The starting design was a 94-residue minibinder modelled against a surface antigen domain-containing protein from Hyphomicrobiales, of which the target sequence may be a single domain.

Target sequence: MDDEDRRRAYEAQMAALETGRSGAPVSWRNPDSGRYGTIVPGPAYDQGGHNCRQFTHTIYIDGTPQTARGTACRNPDGSWTPVG

Starting binder sequence: SLENKVDDVAYEMGIVISQYISSNEKIDEEEVKEIVEDFYPDMKEKAKKVKSLKEVFEGDKTEEFYKKLKKVLSDKAVKEIKNKGISSINKLEQ

Predicted structure:
């Protein structure tokens, strides 16, 4: 992935974590690179007083999906930080 | 809670859905999202009224959901999504 891919993916990830329903995909696409991916937010839960969510990011490299799972927690300033 | 378990099932099914969205350029991603976003809130509401997670995902709304997905994705995709949902339900229920 190039830097523009990462920026577009990050924006989609933040949208999915902030407003996405569990299981509802949020896609990103870089028209310059032709790369794209999909983020699926998961269940929200509280951990140590923070709102956290699981998520999965699937990206496509030469038509082959690659999937990574993660968890992110919401910071007091409204941003989300990956954990684990 | 049963509502939280619905979110767990929705998440696992959504992962499989997302893999099929990107495997075919003709798939209308916005239509798939719309189908999903219409379905899962109904399941969460039903979770307030029934005793088991299996019961939540039984019925006409669930069959309609799979029928809609079949038209947008494929028979193979729907089979995998359904199998993932069943597996997730069984794992979360005793």
């Amino acid at each position: 992935m190039d830097d523009e891919d990462r920026r577009r993916a990050y924006e989609a990830q933040m949208a999915a974590l902030e407003t996405g329903r569990s299981g509802a995909p949020v896609s990103w696409r870089n028209p310059d690179s032709g790369r794209y991916g999909t983020i699926v937010p998961g269940p929200a839960y509280d951990q140590g007083g923070h709102n956290c969510r699981q998520f999965t990011h699937t990206i496509y490299i030469d038509g082959t999906p690659q999937t990574a799972r993660g968890t992110a927690c919401r910071n007091p300033d409204g941003s989300w930080t990956p954990v684990g | 809670s049963l509502e939280n378990k619905v979110d767990d099932v929705a998440y696992e099914m959504g992962i499989v859905i997302s893999q099929y969205i990107s495997s075919n350029e003709k798939i209308d991603e916005e239509e798939v999202k719309e189908i999903v976003e219409d379905f899962y809130p109904d399941m969460k509401e039903k979770a307030k009224k029934v005793k088991s997670l299996k019961e939540v995902f039984e019925g006409d709304k669930t069959e309609e959901f799979y029928k809609k997905l079949k038209k947008v994705l494929s028979d193979k995709a729907v089979k995998e999504i359904k199998n993932k949902g069943i597996s997730s339900i069984n794992k979360l229920e005793q």

The binder laid two helices against the target's strands and an adjoining loop. On helix 1, Tyr11 rested on target residues 40–43 and 54–56, while Asp7 and Ser22 made backbone hydrogen bonds to target Ser22 and Tyr36, respectively. Helix 2 covered the target loop from Arg21 to Ala24. Binder Glu12 and Glu29 formed salt bridges with target Arg69 and Arg29.

All structures and binding outcomes here are predictions, with no experimental measurements behind them. Each design was made from, and compared with, the best one so far, called the reference. Mutations always refer to the binder.

## Design 1: Glu3→Leu, Tyr11→Ile, Ile15→Ser

On helix 1, Glu3 had no lasting target contact, Tyr11 hydrogen-bonded to target Phe55 and Thr56, and Ile15 leaned on that same threonine. Replacing all three was predicted to weaken binding greatly, and no reliable pose emerged. Loss of the broad aromatic contact is a plausible cause, although the mutations were not separated.

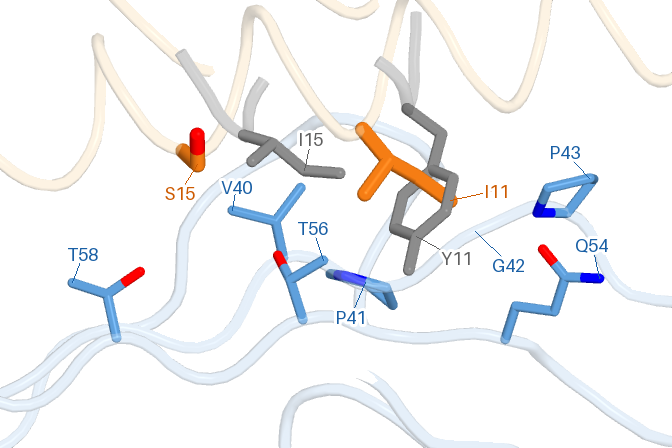
Tyr11→Ile and Ile15→Ser, with old side chains in gray, new ones in orange, and target residues including Val40, Pro43 and Thr56 in blue. The close-ups each come from a single predicted structure, whose polar contacts are dashed; the discussion ignores those that don't recur across predictions.

## Design 2: Gly14→Asn

Gly14, on helix 1, only grazed target Gly23 and Val40. Asparagine was strongly disfavored by the calculation, which could not place the binder with confidence. Glycine has no side chain and probably lets the helix approach the target closely here.

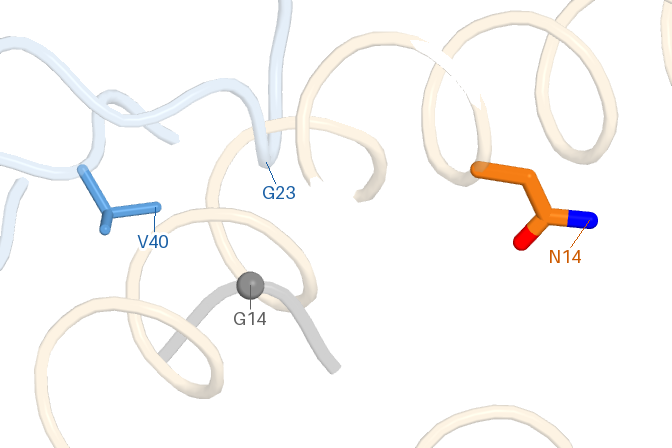
Gly14→Asn overlaid on the reference pose, beside target Gly23 and Val40.

## Design 3: Ala10→Arg

Ala10 of helix 1 lay at the edge of target Ser22 and Gly23. With arginine, predicted affinity was essentially unchanged. Arg10 pressed against target Ser22 and hydrogen-bonded to its backbone, but binder Tyr40 and Pro41 lost their loop contacts, perhaps cancelling the gain.

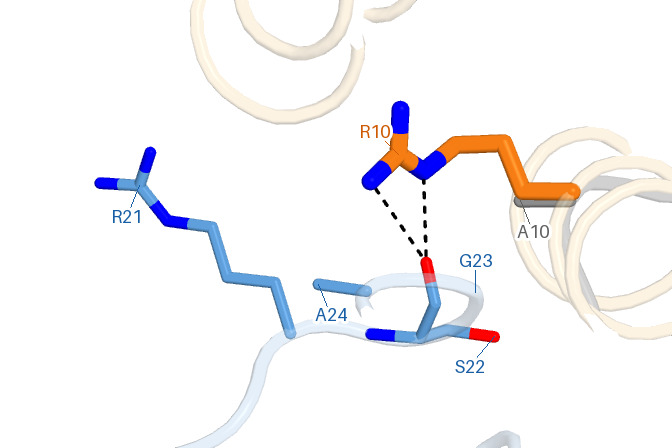
Ala10→Arg with target residues Arg21 through Ala24.

## Design 4: Gly14→Leu, Gln19→Leu, Val36→Met

Gly14 sat near target Gly23 and Val40, Gln19 brushed target Thr58, Tyr60 and Thr67, and Val36 on helix 2 rested on target Ala24. The combination was a far poorer predicted binder, without a dependable pose. Given design 2, crowding at position 14 could be sufficient explanation.

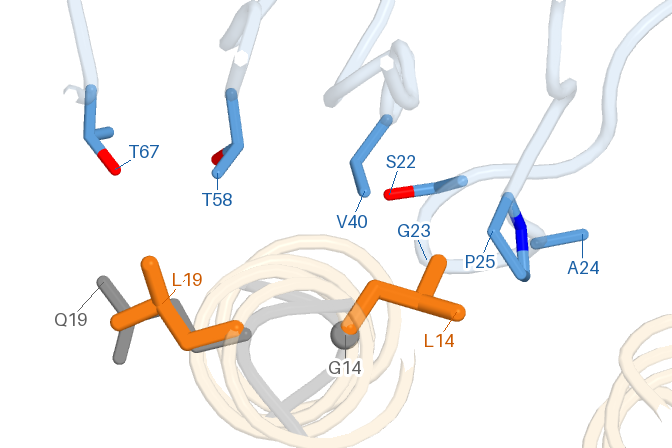
Gln19→Leu and Gly14→Leu overlaid on the reference pose, near target Gly23, Val40, Thr58 and Thr67.

## Design 5: Ile15→Tyr

Ile15 contacted Thr56 on a target strand. The calculation showed no real preference between it and tyrosine. The ring extended to target Thr67 and Arg69, and binder Gln19 gained a hydrogen bond to target Thr58, while binder Pro41 left target Arg21. The wider reach apparently brought no net benefit.

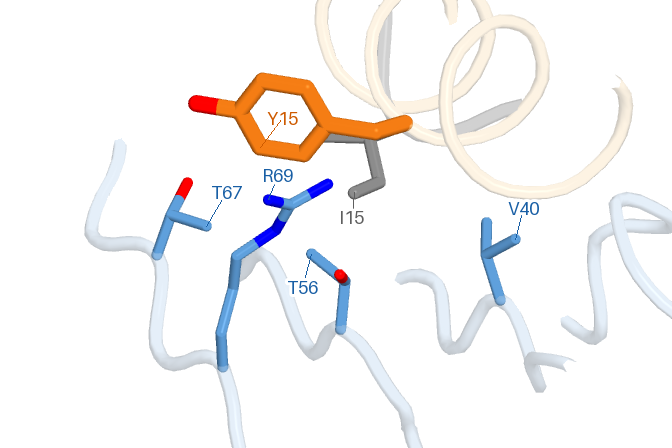
Ile15→Tyr among target Val40, Thr56, Thr67 and Arg69.

## Design 6: Asp7→Tyr

Asp7, early in helix 1, lay against target Ser22 and Pro43. Predicted affinity was much lower with tyrosine, and the binder's placement became uncertain. A bulky neutral ring may be a poor substitute for a short acidic side chain here.

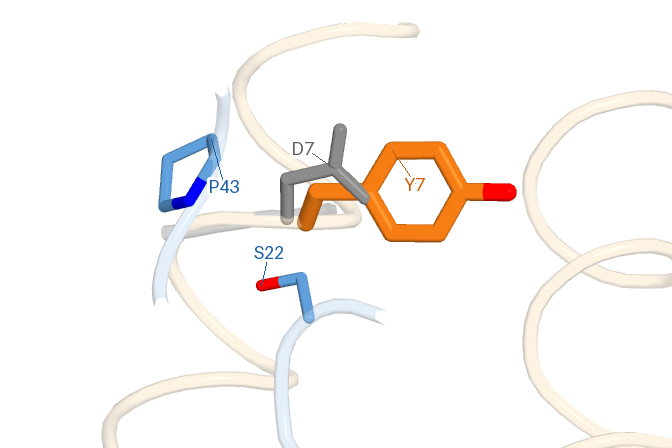
Asp7→Tyr beside target Ser22 and Pro43.

## Design 7: Gly14→Tyr

Tyrosine replaced the glycine facing target Gly23 and Val40. This mutation was predicted to weaken binding severely and gave no trustworthy pose. That both an amide and an aromatic ring fared so poorly suggests a lack of space.

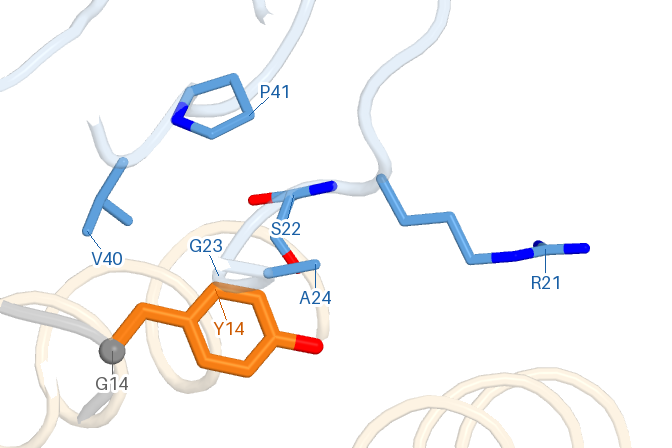
Gly14→Tyr overlaid on the reference pose, with target residues 21–24, Val40 and Pro41.

## Design 8: Asp8→Phe

Asp8 of helix 1 made only glancing contact with target Pro43. Phenylalanine left predicted binding about level. Its ring settled on that proline and binder Ile15 reached target Val40, but losses elsewhere, including binder Asp7's backbone hydrogen bond, may have offset these gains.

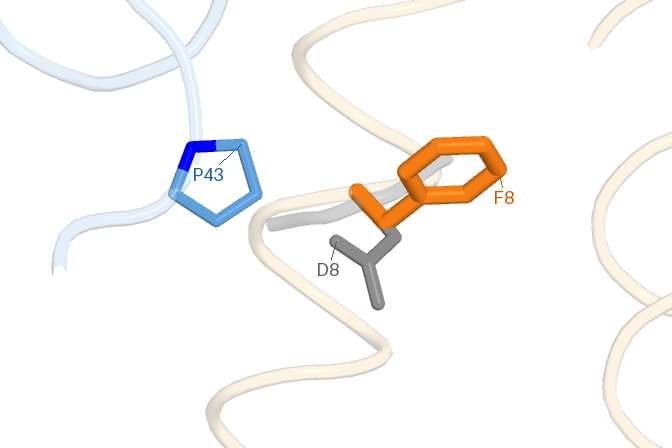
Asp8→Phe next to target Pro43.

## Design 9: Glu37→Tyr

On helix 2, Glu37 rested against target Ala24. The tyrosine design was a comparable predicted binder. Tyr37 kept that contact and added packing and a backbone hydrogen bond with target Arg21. The contacts do not explain why no advantage followed.

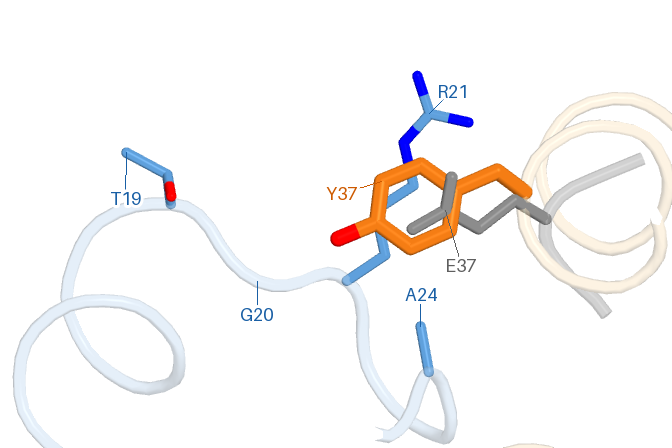
Glu37→Tyr with target Thr19, Gly20, Arg21 and Ala24.

## Design 10: Ile15→Thr

The isoleucine lying on target Thr56 became a smaller, polar threonine. Predicted affinity held roughly steady. Thr15 retained the contact, so its similarly branched side chain was probably enough to fill the role.

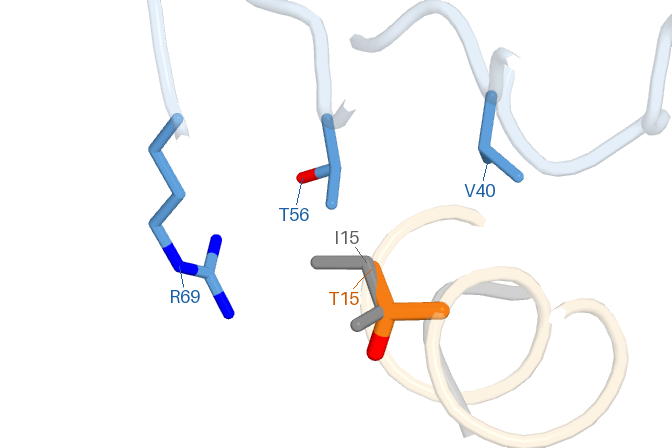
Ile15→Thr near target Val40, Thr56 and Arg69.

## Design 11: Asp7→Asn

Asp7, which touched target Ser22 and Pro43, was exchanged for its neutral amide counterpart. The calculation disfavored the change. Both contacts and the backbone hydrogen bond persisted, which suggests that the negative charge mattered, although Asp7 had no modelled salt bridge to the target.

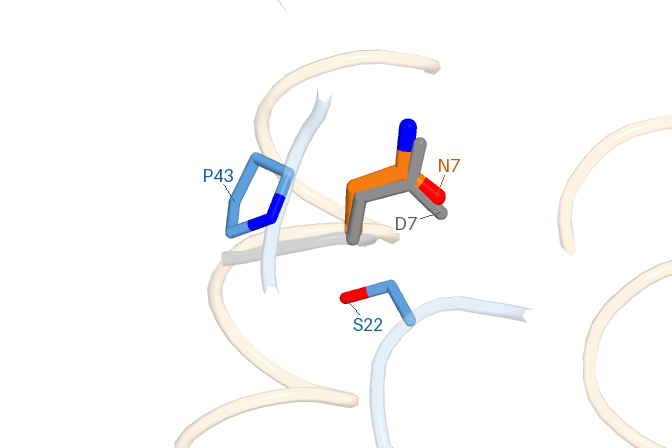
Asp7→Asn with target Ser22 and Pro43.

## Design 12: Ser22→Ile

Binder Ser22, late in helix 1, touched target Tyr60 and made a backbone hydrogen bond to target Tyr36. Isoleucine was predicted to strengthen binding, and this design became the reference. Ile22 kept the bond and spread across target Tyr36, Gly37, Thr58, Ile59 and Tyr60. Burying this partly aromatic surface under a nonpolar side chain probably outweighed the loss of binder Tyr11's hydrogen bond to target Thr56.

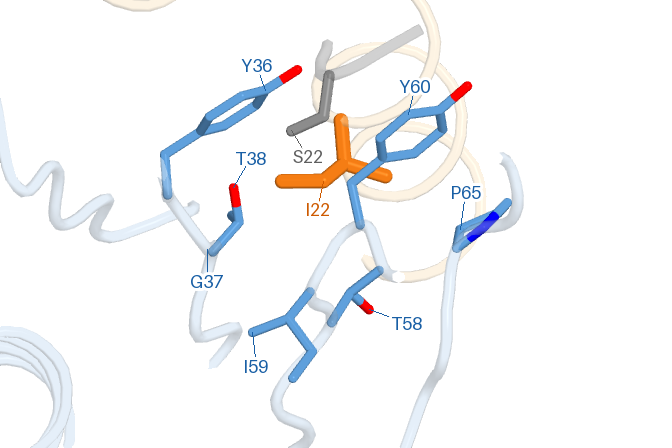
Ser22→Ile amid target residues 36–38, 58–60 and Pro65.

## Design 13: Gly14→Tyr, Glu29→Ala, Pro41→Asp

Gly14 faced target Gly23 and Val40, while on helix 2, Glu29 bonded to target Ser27 and Arg29 and Pro41 met target Arg21. Together the mutations gave far lower predicted affinity and no credible pose. Tyr14 had done the same alone and was the likeliest cause.

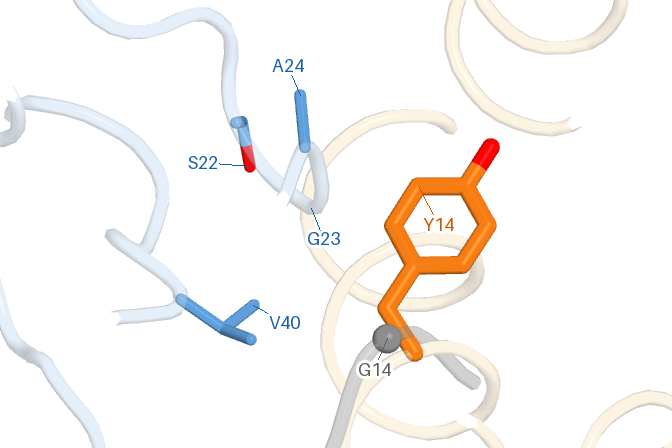
Gly14→Tyr beside target Ser22, Gly23, Ala24 and Val40.

## Design 14: Asp7→Tyr

The aspartate against target Ser22 and Pro43 was mutated again, now with binder Ile22 present. The result was a much poorer predicted binder. Tyr7 held on to target Ser22, but both it and binder Tyr11 lost target Pro43, and binder Ile22 lost its backbone hydrogen bond. Despite new contacts with target Thr56 and Val40, the ring seems to have shifted helix 1 unfavorably, besides removing the charge.

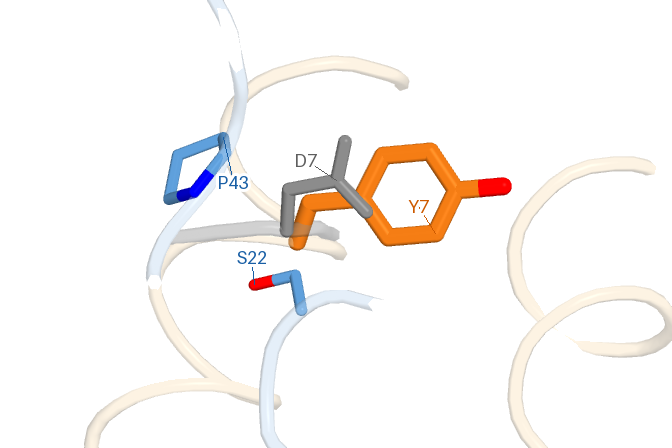
Asp7→Tyr near target Ser22 and Pro43.

## Design 15: Asp7→Lys, Asp8→Leu, Ser18→Phe

Along helix 1, Asp7 contacted target Ser22 and Pro43, Asp8 skimmed the same proline, and Ser18 sat on target Thr38. The calculation heavily disfavored this set and found no reliable placement. Charge reversal at position 7 or crowding at position 18 could be responsible, but neither was isolated.

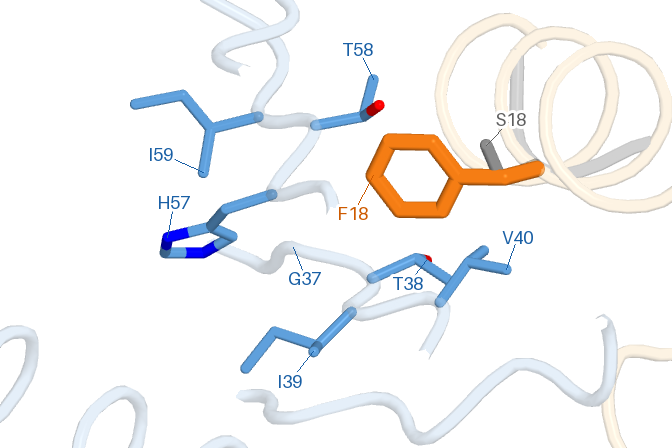
Ser18→Phe overlaid on the reference pose, with target residues 37–40 and 57–59.

## Design 16: Asp8→Glu, Tyr11→Phe, Glu12→Tyr

Asp8 bordered target Pro43, Tyr11 hydrogen-bonded to the backbone of target Phe55, and Glu12 paired with target Arg69. Predicted binding was about the same after all three mutations. Glu8 met target Pro43 and Phe11 covered the same surface as tyrosine, while the hydrogen bond and salt bridge disappeared. The ring at position 11 therefore seems more important than its hydroxyl, though the mutations may have compensated for one another.

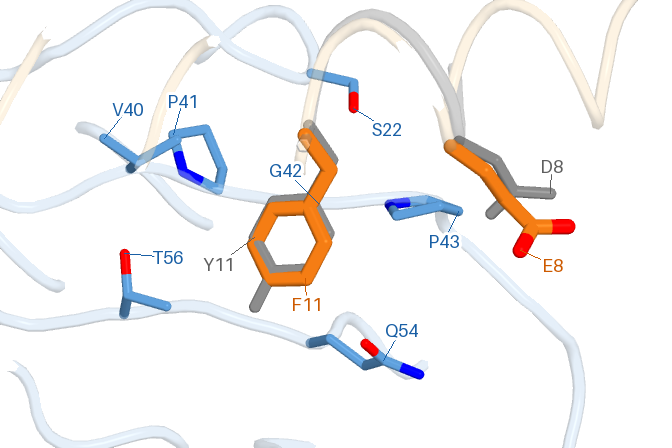
Tyr11→Phe and Asp8→Glu with target Ser22, residues 40–43, Gln54 and Thr56.

## Design 17: Ala10→Met, Glu25→Pro, Glu29→Ala

Ala10 lightly touched target Ser22 and Gly23, Glu25 in a binder loop lay on target Tyr36, and Glu29 bonded to target Ser27 and Arg29. Predicted affinity was higher, and all three mutations joined Ile22 in the reference. The new residues made only faint contacts, and binder Tyr40 moved from target Gly23 to target Arg21 and Ser22. Proline may have stiffened the binder loop, but the contacts do not account for the gain, and no single mutation can be credited.

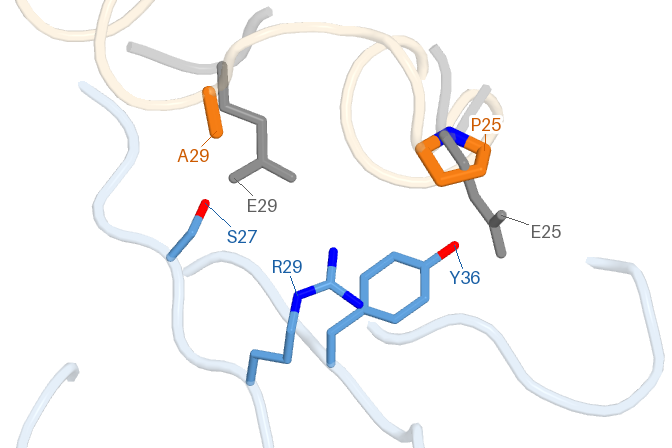
Glu29→Ala and Glu25→Pro near target Ser27, Arg29 and Tyr36.

## Design 18: Ile15→Leu

Ile15, still resting on target Thr56, was replaced by its isomer. Leucine was favored by the calculation and was carried into the reference. It spanned target Val40 and Thr56, while binder Tyr11 traded packing against that threonine for a hydrogen bond and binder Glu12 lost its salt bridge. Since tyrosine and threonine had been neutral in the starting background, the benefit probably came from shape more than size.

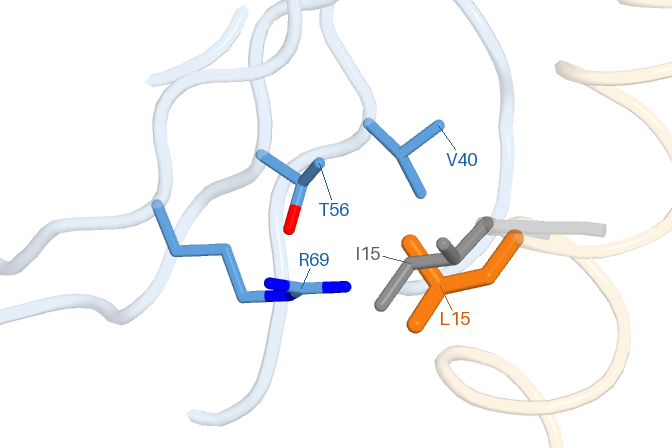
Ile15→Leu with target Val40, Thr56 and Arg69.

## Design 19: Gln19→Glu

Gln19 of helix 1 made marginal contact with target Thr58 and Thr67. Glutamate produced no appreciable change in predicted affinity and was not retained. It had no persistent target contact, suggesting that this position contributed little.

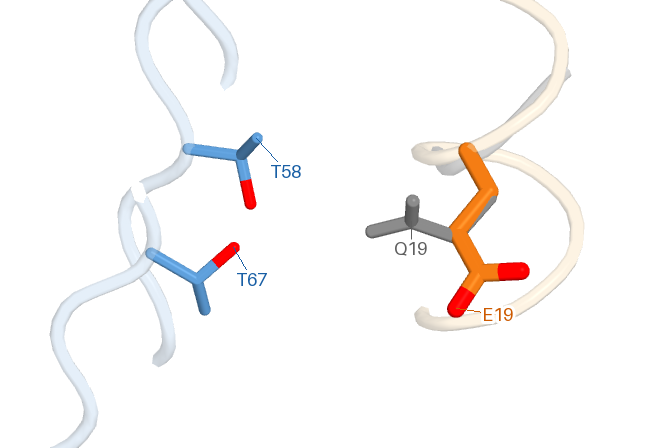
Gln19→Glu beside target Thr58 and Thr67.

## The final design

Design 18 ranked best overall and was a far better predicted binder than the start. It carried Ala10→Met, Ile15→Leu, Ser22→Ile, Glu25→Pro and Glu29→Ala, and its interface was modelled with confidence.

Final binder sequence: SLENKVDDVMYEMGLVISQYIISNPKIDAEEVKEIVEDFYPDMKEKAKKVKSLKEVFEGDKTEEFYKKLKKVLSDKAVKEIKNKGISSINKLEQ

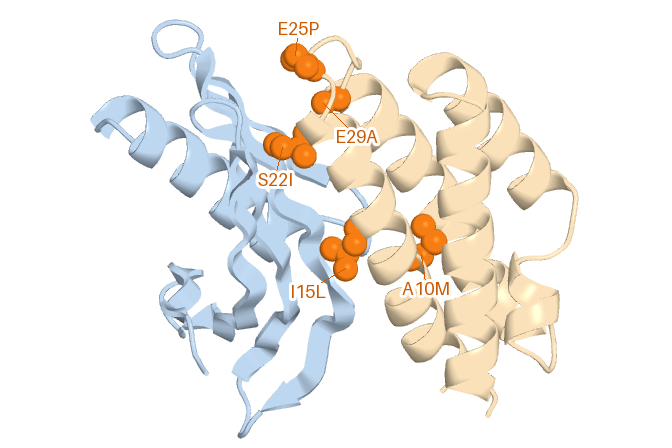
The whole final complex, with the target in pale blue, the binder in pale orange, and side chains that differ from the start as orange spheres.

## What the predictions favor

The predictions favor a helix lying close against the target's strands, with nonpolar side chains fitted to their surface. Binder position 11 appears to need an aromatic ring over target Val40 to Pro43 and Phe55. Leucine is preferred at position 15, across target Val40 and Thr56, and isoleucine at position 22, against target Tyr36 and Tyr60. Aspartate is preferred at position 7, beside target Ser22 and Pro43, and glycine at position 14. Binder Met10, Pro25 and Ala29 are supported only as a group, while binder Val36, Glu37 and Tyr40 cover the target loop.

The calculations argue against adding a side chain at position 14 or replacing Asp7, even with asparagine. Removing the ring at position 11 and adding bulk at position 18 are also suspect, though each was tested only in combination. The salt bridges to target Arg29 and Arg69 appear dispensable, and larger side chains that merely add contacts at positions 8, 10 or 37 are not expected to strengthen binding on their own.